# Reading a nanobody interface with a DUF1292 protein

A phenylalanine on a target helix sits where the starting nanobody's CDR1 and CDR2 loops meet, in a site that also includes strands and acidic loops. The target is a DUF1292 domain-containing protein from Halanaerobium.

Target sequence: MSDGQFWIDEEKKQLVLSDGESESRFYIEDDLIIEGTKYLIIVDSEGDEDTAATVIKIINEGGEELIAPVEDEEEFKKVKHEYTTKG

Starting nanobody: QVQLVESGGGMVQPGGSLRLSCAASGFTFSMYNMSWVRRAPGKGPEWVSTISALTGSTSYADSVKGRFTISRDNAKNTLYLQMNSLKPEDTALYYCARFDIIINVRPEYHWGQGTQVTVSS

Co-folded model of the target and the binder:
Amino acid sequence: MSDGQFWIDEEKKQLVLSDGESESRFYIEDDLIIEGTKYLIIVDSEGDEDTAATVIKIINEGGEELIAPVEDEEEFKKVKHEYTTKG
Amino acid sequence: QVQLVESGGGMVQPGGSLRLSCAASGFTFSMYNMSWVRRAPGKGPEWVSTISALTGSTSYADSVKGRFTISRDNAKNTLYLQMNSLKPEDTALYYCARFDIIINVRPEYHWGQGTQVTVSS
């Protein structure tokens, strides 16, 4: 098992990724649930103005929550559609 | 395997224009945010511009705002950078970059080989 882990800093509304030596922090712009899967729309907290949003998902493996990229094109299209037609 | 191949560089006079292209293969291009980064002689990398896969929104470094335009054509798996009103300070090797989040670790970029832009009178 790698030392990689994630958690939510609720005070700052940030996703935190850690490899045990450094942290990467992302603002959580939104979250979505599509067919029982939770997706986060994140933006780098240290980026320049107008930083691009990235979608990630939360998966369960062996009772452990992990984050993962969306690697399936049809899955990505569903997330994109839901997010861009929202509000 | 991820491949990014930049092209369209060359030599131009100040005030000129160039359009850079980046051909992407080995991955589903439409799903990834894409960026241009440049490296001037003897200098470190400088972020230039990013375009979002999710929304299509764009962002630019202050040094290029109003002069450069990033765009993408997902049907052709190609990223573009239209560079207008070029200045000698824009002389650099320009790289196409794909942003990744690796499962449970840090984000990282994949880079192409770059295309040279030289702006001189």

All structures and outcomes here are computed predictions about the interface, not measurements. Numbering runs sequentially along each chain and follows no antibody scheme. Every substitution is in the binder, and each mutant is built from and compared with the running best.

## The rim and the centre

Q: What does M31R do in CDR1?

A: It is predicted to be deleterious. Binder Met31 lies against target Glu71, Asp72, Glu73 and Phe76, but the mutant cannot be placed reliably. Despite the acidic neighbours, arginine may be too bulky here.

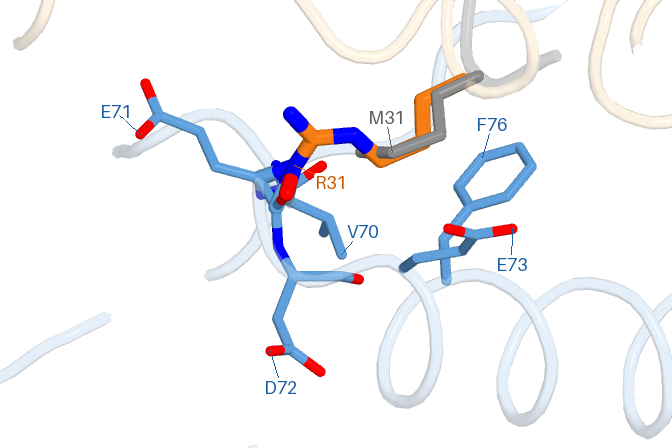
M31R near target Glu71, Glu73 and Phe76, with the old side chain gray, the new one orange and target residues blue. Throughout, dashed lines are the polar contacts of just the one model drawn; the text counts only contacts that most of the models share.

Q: How does N33Y/T55S/P107L, spanning all three CDRs, fare?

A: The prediction is strongly deleterious. Originally, binder Asn33 hydrogen-bonds to target Thr54 and the Ala53 backbone, Thr55 grazes target Tyr83, and Pro107 rests on target Phe26. The mutant has no dependable pose, and no single substitution can be blamed.

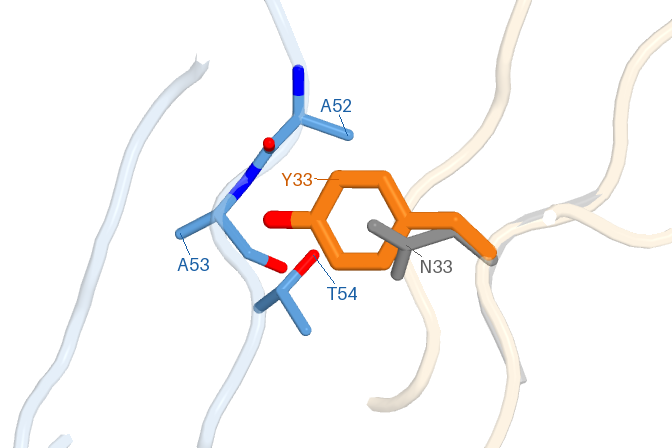
N33Y laid onto the earlier pose, beside target Ala52, Ala53 and Thr54.

Q: What about A53G/L54I/I101L, in CDR2 and CDR3?

A: This is also predicted to be strongly deleterious. Beforehand, the binder's Ala53 backbone bonds to target Lys80, Leu54 nestles among target Ile41, Phe76 and Tyr83, and Ile101 skims the target's strands. The mutant's placement is too uncertain to reveal a cause.

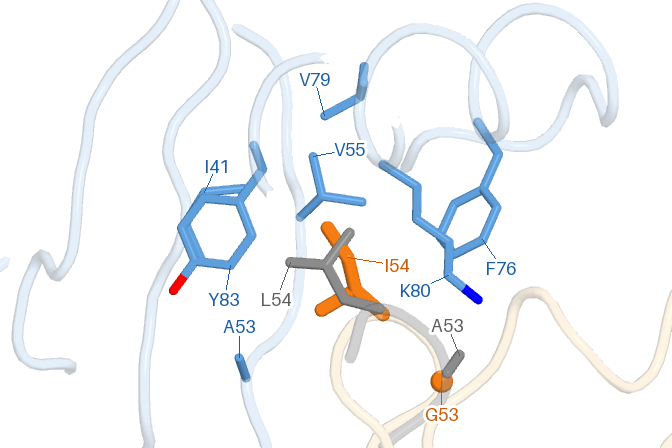
L54I and A53G among target Ile41, Phe76, Lys80 and Tyr83.

Q: What follows from S30R in CDR1?

A: A deleterious effect is predicted. Binder Ser30 only brushes target Glu73 and Phe76, whereas arginine forms a salt bridge with Glu73. These contacts do not explain the setback.

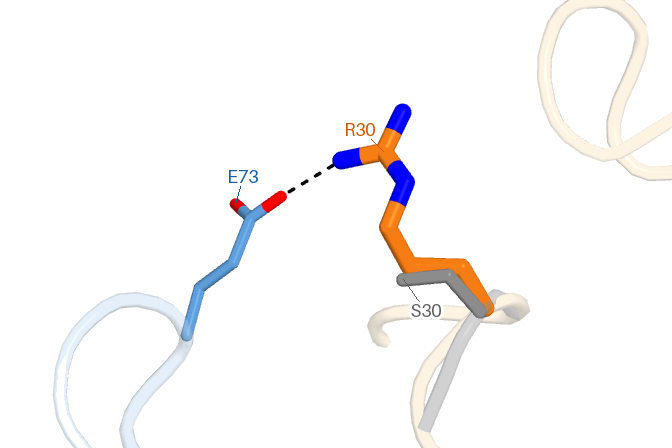
S30R beside target Glu73.

Q: How does M31A/G56D/I103R, with a substitution in each CDR, compare?

A: It is predicted to be beneficial and becomes the running best. Binder Ala31 keeps only the contact with target Phe76, while binder Thr28 and Tyr32 gain hydrogen bonds to target Glu71. Asp56 adds a salt bridge to target Lys80 where glycine made no lasting contact. Arg103 gives up isoleucine's packing against target Ala68 and Pro69. This mutant alone cannot apportion the credit.

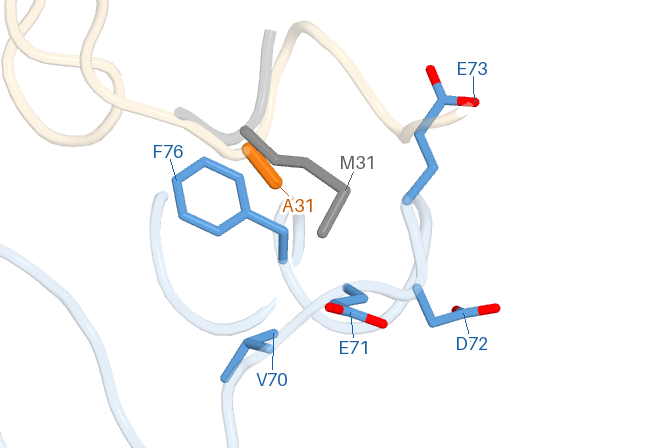
M31A beside target Glu71, Glu73 and Phe76.

Q: What happens with A31M/I102G/E108H, in CDR1 and CDR3?

A: The combination is predicted to be deleterious. Binder Met31 spreads over target Val70 to Glu73, and the hydrogen bonds from binder Thr28 and Tyr32 to target Glu71 disappear. Gly102 comes just within reach of target Ile67 and Pro69, while binder position 108 stays out of contact.

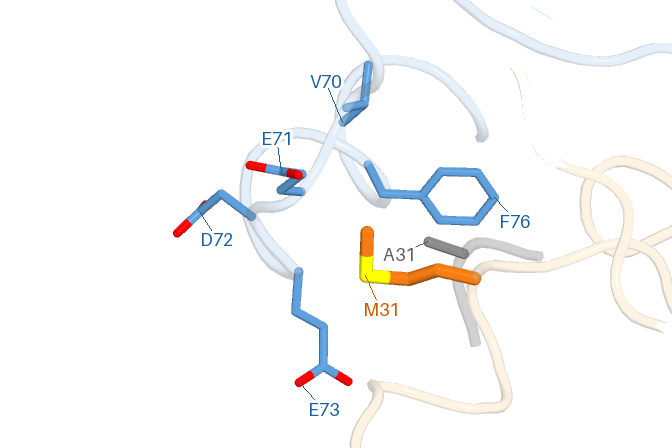
A31M near target Val70 to Glu73 and Phe76.

## The CDR3 edge and the helix face

Q: What does V105A do in CDR3?

A: It is predicted to be neutral and is not kept. Valine and alanine alike only graze target Leu17, so there is probably little packing to lose.

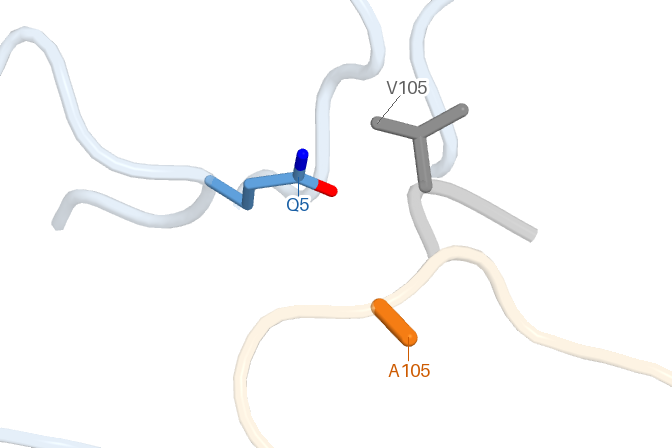
V105A near target Gln5, with the old binder laid onto the new pose.

Q: What does A31M do on its own?

A: The reversal is predicted to be deleterious. Methionine touches more of the target than alanine does, yet binder Thr28 and Tyr32 again lose their bonds to target Glu71, and binder Ala53 leaves target Phe76. This isolates a benefit of Ala31, whose small size plausibly lets its neighbours settle closer.

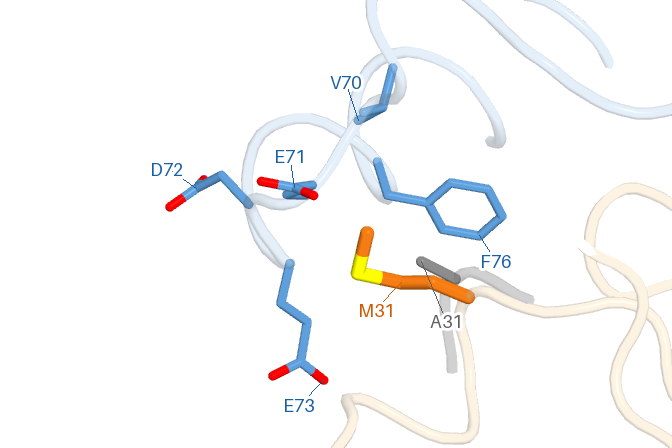
A31M against target Glu71, Asp72, Glu73 and Phe76.

Q: How does V105H fare?

A: The predicted effect is neutral, so valine stays. Histidine is larger and more polar, but makes the same glancing contact with target Leu17.

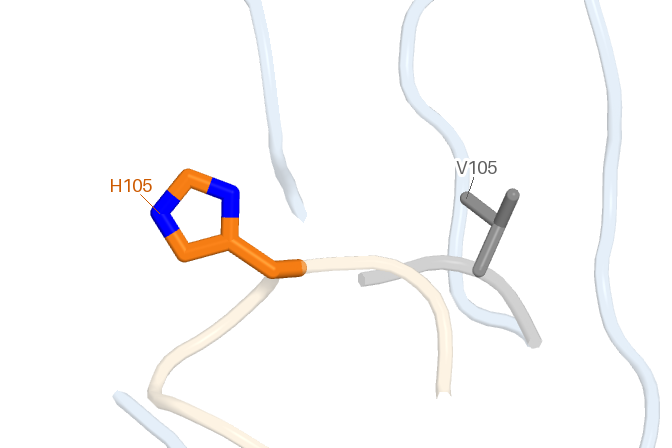
V105H, with the old binder laid onto the new pose and no target residue close enough to draw.

Q: What comes of A53K in CDR2?

A: It is predicted to be strongly deleterious. Binder Ala53 sets its methyl group against target Phe76 and bonds through its backbone to target Lys80. No reliable pose emerges with lysine, which may be too long and too polar for this spot.

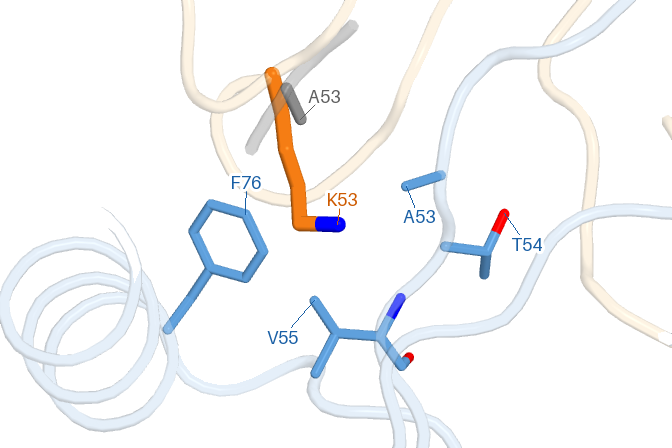
A53K laid onto the earlier pose, near target Ala53, Thr54, Val55 and Phe76.

Q: What about I101L alone, in CDR3?

A: This is predicted to be neutral, and isoleucine is retained. Packing moves from target Phe26 to target Leu17, Ile56 and Ile67, suggesting that this hydrophobic patch accepts either shape. It also hints that the CDR2 substitutions were the trouble in A53G/L54I/I101L, although the background differs.

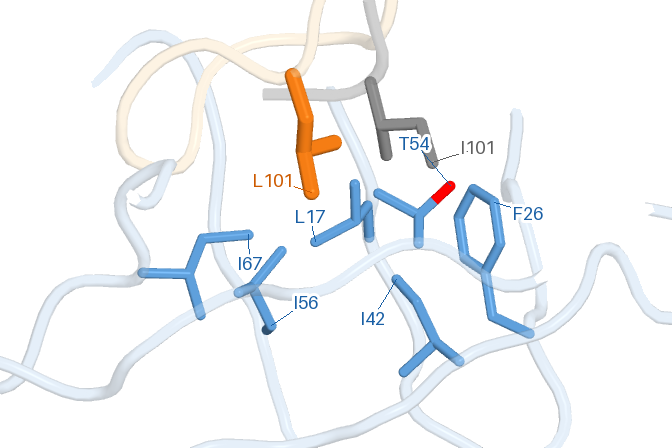
I101L among target Leu17, Phe26, Ile56 and Ile67.

Q: How does V105I compare?

A: The prediction is again neutral, leaving the running best unchanged. Like valine, isoleucine merely skims target Leu17, so its extra carbon seems to find nothing to fill.

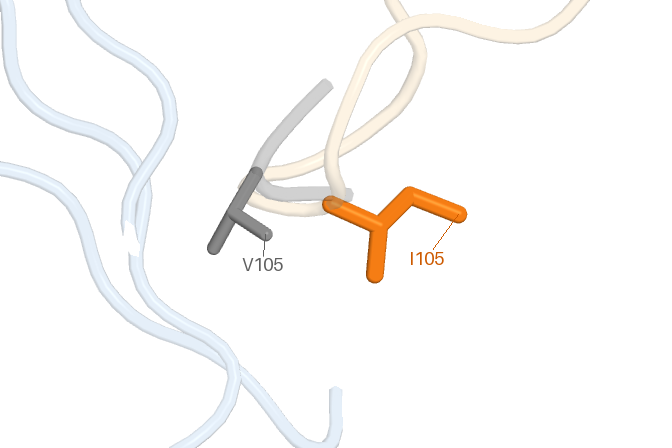
V105I, with the old binder laid onto the new pose and no target residue within drawing range.

## CDR1 and CDR2 along the target's loops

Q: What does S52Y do in CDR2?

A: It is predicted to be deleterious. Binder Ser52 lightly touches target Ala52 and Ala53. Tyrosine lies against target Thr51 and Ala52, but binder Leu54 loses target Val55, so the ring may disturb neighbouring packing.

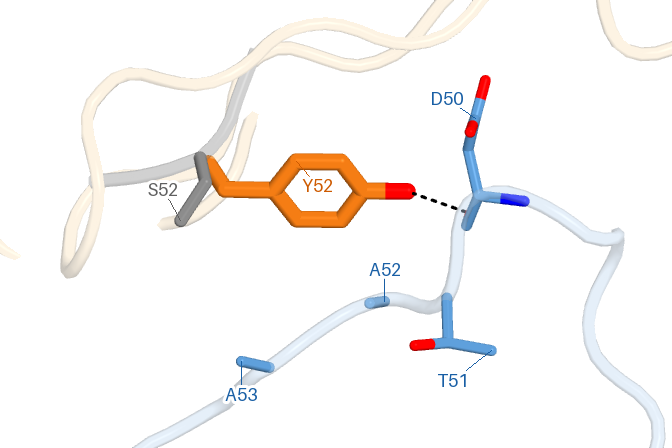
S52Y beside target Asp50 to Ala53.

Q: What is the effect of N33S in CDR1?

A: A strongly deleterious effect is predicted. Binder Asn33 hydrogen-bonds to the target's Ala53 backbone and Thr54, whereas serine only brushes target Ala52 and Ala53. Serine is probably too short to stand in for the amide.

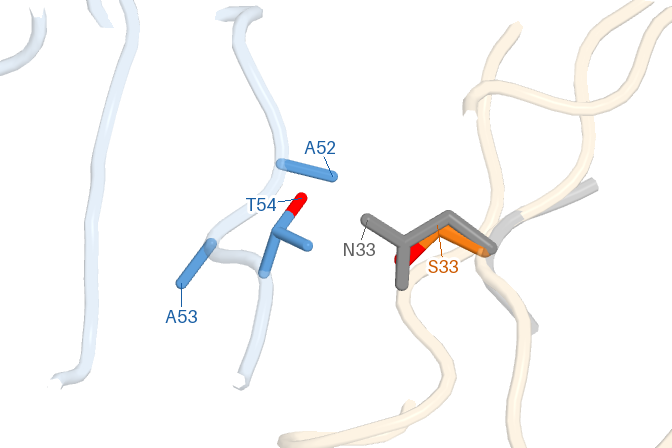
N33S near target Ala52, Ala53 and Thr54.

Q: How does A53D fare?

A: It is predicted to be deleterious. The backbone bond to target Lys80 survives, but the side chain loses target Phe76, and binder Leu54 rearranges its contacts. A carboxylate likely suits the aromatic surface less well than a methyl group does.

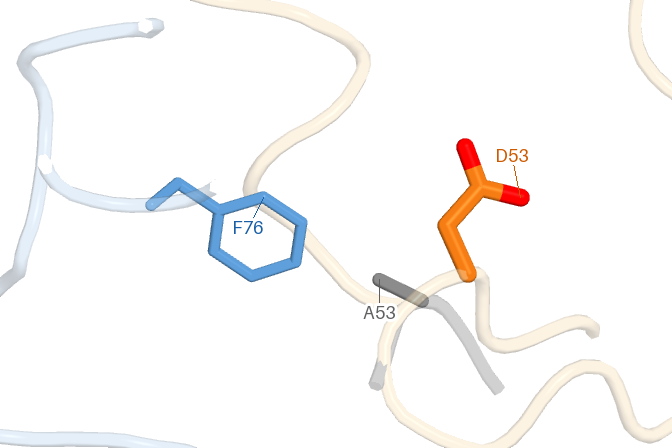
A53D beside target Phe76.

Q: What follows from Y32N in CDR1?

A: This substitution is predicted to be beneficial and joins the running best. Binder Tyr32 hydrogen-bonds to target Glu71, while asparagine makes no persistent contact. Binder Asn33 also loses its bond to target Thr54. The contacts do not explain the gain, but they suggest that these bonds are dispensable.

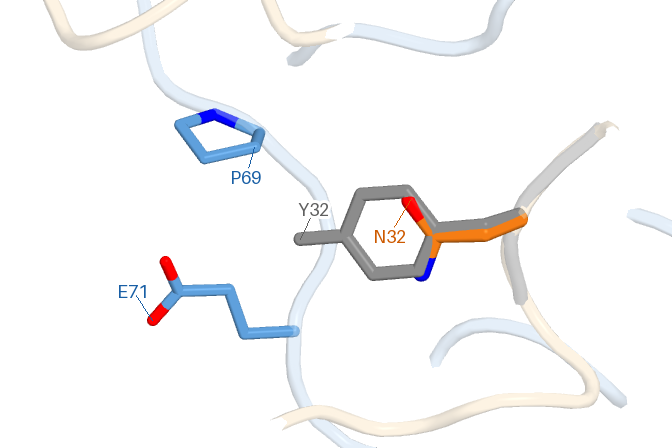
Y32N near target Pro69 and Glu71.

## The strand surface and its neighbours

Q: What does I101S do in CDR3?

A: The prediction is deleterious. Serine still meets target Phe26, but the pose shifts. Binder Phe99 leaves target Phe26, Asn104 leaves target Leu66, and Arg103 swaps its salt bridge from target Glu61 to Glu71. Although other contacts appear, a larger hydrophobic side chain may be needed to seat the loop.

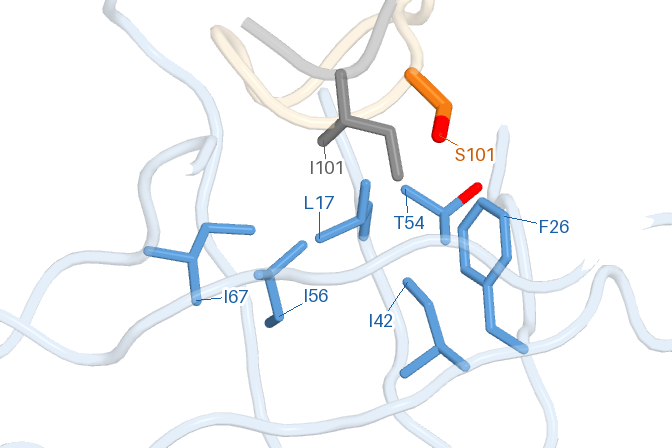
I101S among target Leu17, Phe26, Ile56 and Ile67.

Q: How does N33Q/A53S/P107S, across the three CDRs, compare?

A: It is predicted to be strongly deleterious. In the running best, binder Asn33 bonds to the target's Ala53 backbone, binder Ala53 meets target Phe76, and Pro107 rests on target Ser24 and Phe26. A longer amide or the added hydroxyls could upset these contacts, but the mutant has no trustworthy pose and the effects cannot be separated.

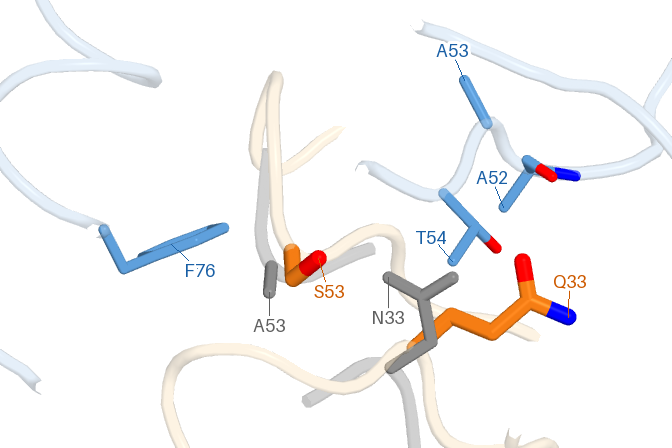
N33Q and A53S near target Ala52, Ala53, Thr54 and Phe76.

## What this target wants from a binder

The overall best carries M31A/Y32N/G56D/I103R. It is predicted to be far better than the start, with moderate confidence in its modelled interface.

Final nanobody: QVQLVESGGGMVQPGGSLRLSCAASGFTFSANNMSWVRRAPGKGPEWVSTISALTDSTSYADSVKGRFTISRDNAKNTLYLQMNSLKPEDTALYYCARFDIIRNVRPEYHWGQGTQVTVSS

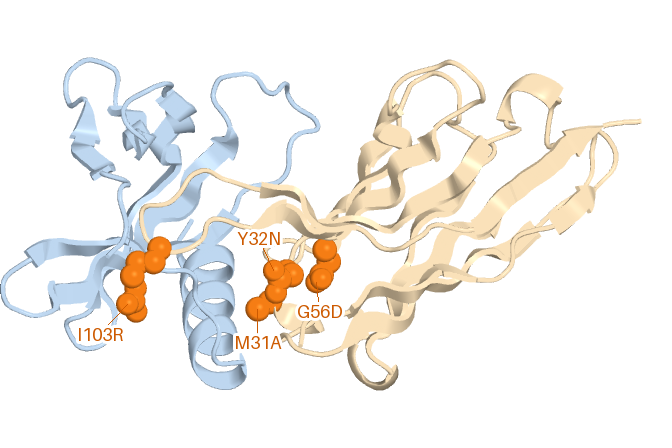
The final complex, with the target pale blue, the binder pale orange and the side chains of M31A/Y32N/G56D/I103R as orange spheres.

At the centre, the predictions favor small, nonpolar alanines at binder positions 31 and 53 against target Phe76, and asparagine at 33 to reach the target's Ala53 backbone. Nearby, binder Leu54 packs among target Ile41, Val55, Lys80 and Tyr83, though it is never varied alone.

On the strands, they favor isoleucine or leucine at binder position 101, with binder Phe99 and Pro107 covering target Phe26. In the final model, binder Asp56, Arg103 and Arg106 form salt bridges with target Lys80, Glu61 and Asp19, respectively, but their individual worth is untested. Binder position 105 tolerates every substitution tried.

The predictions argue against bulky side chains at binder positions 30, 31 and 52, charge at 53, and serine at 33 or 101, even where such a substitution adds contacts.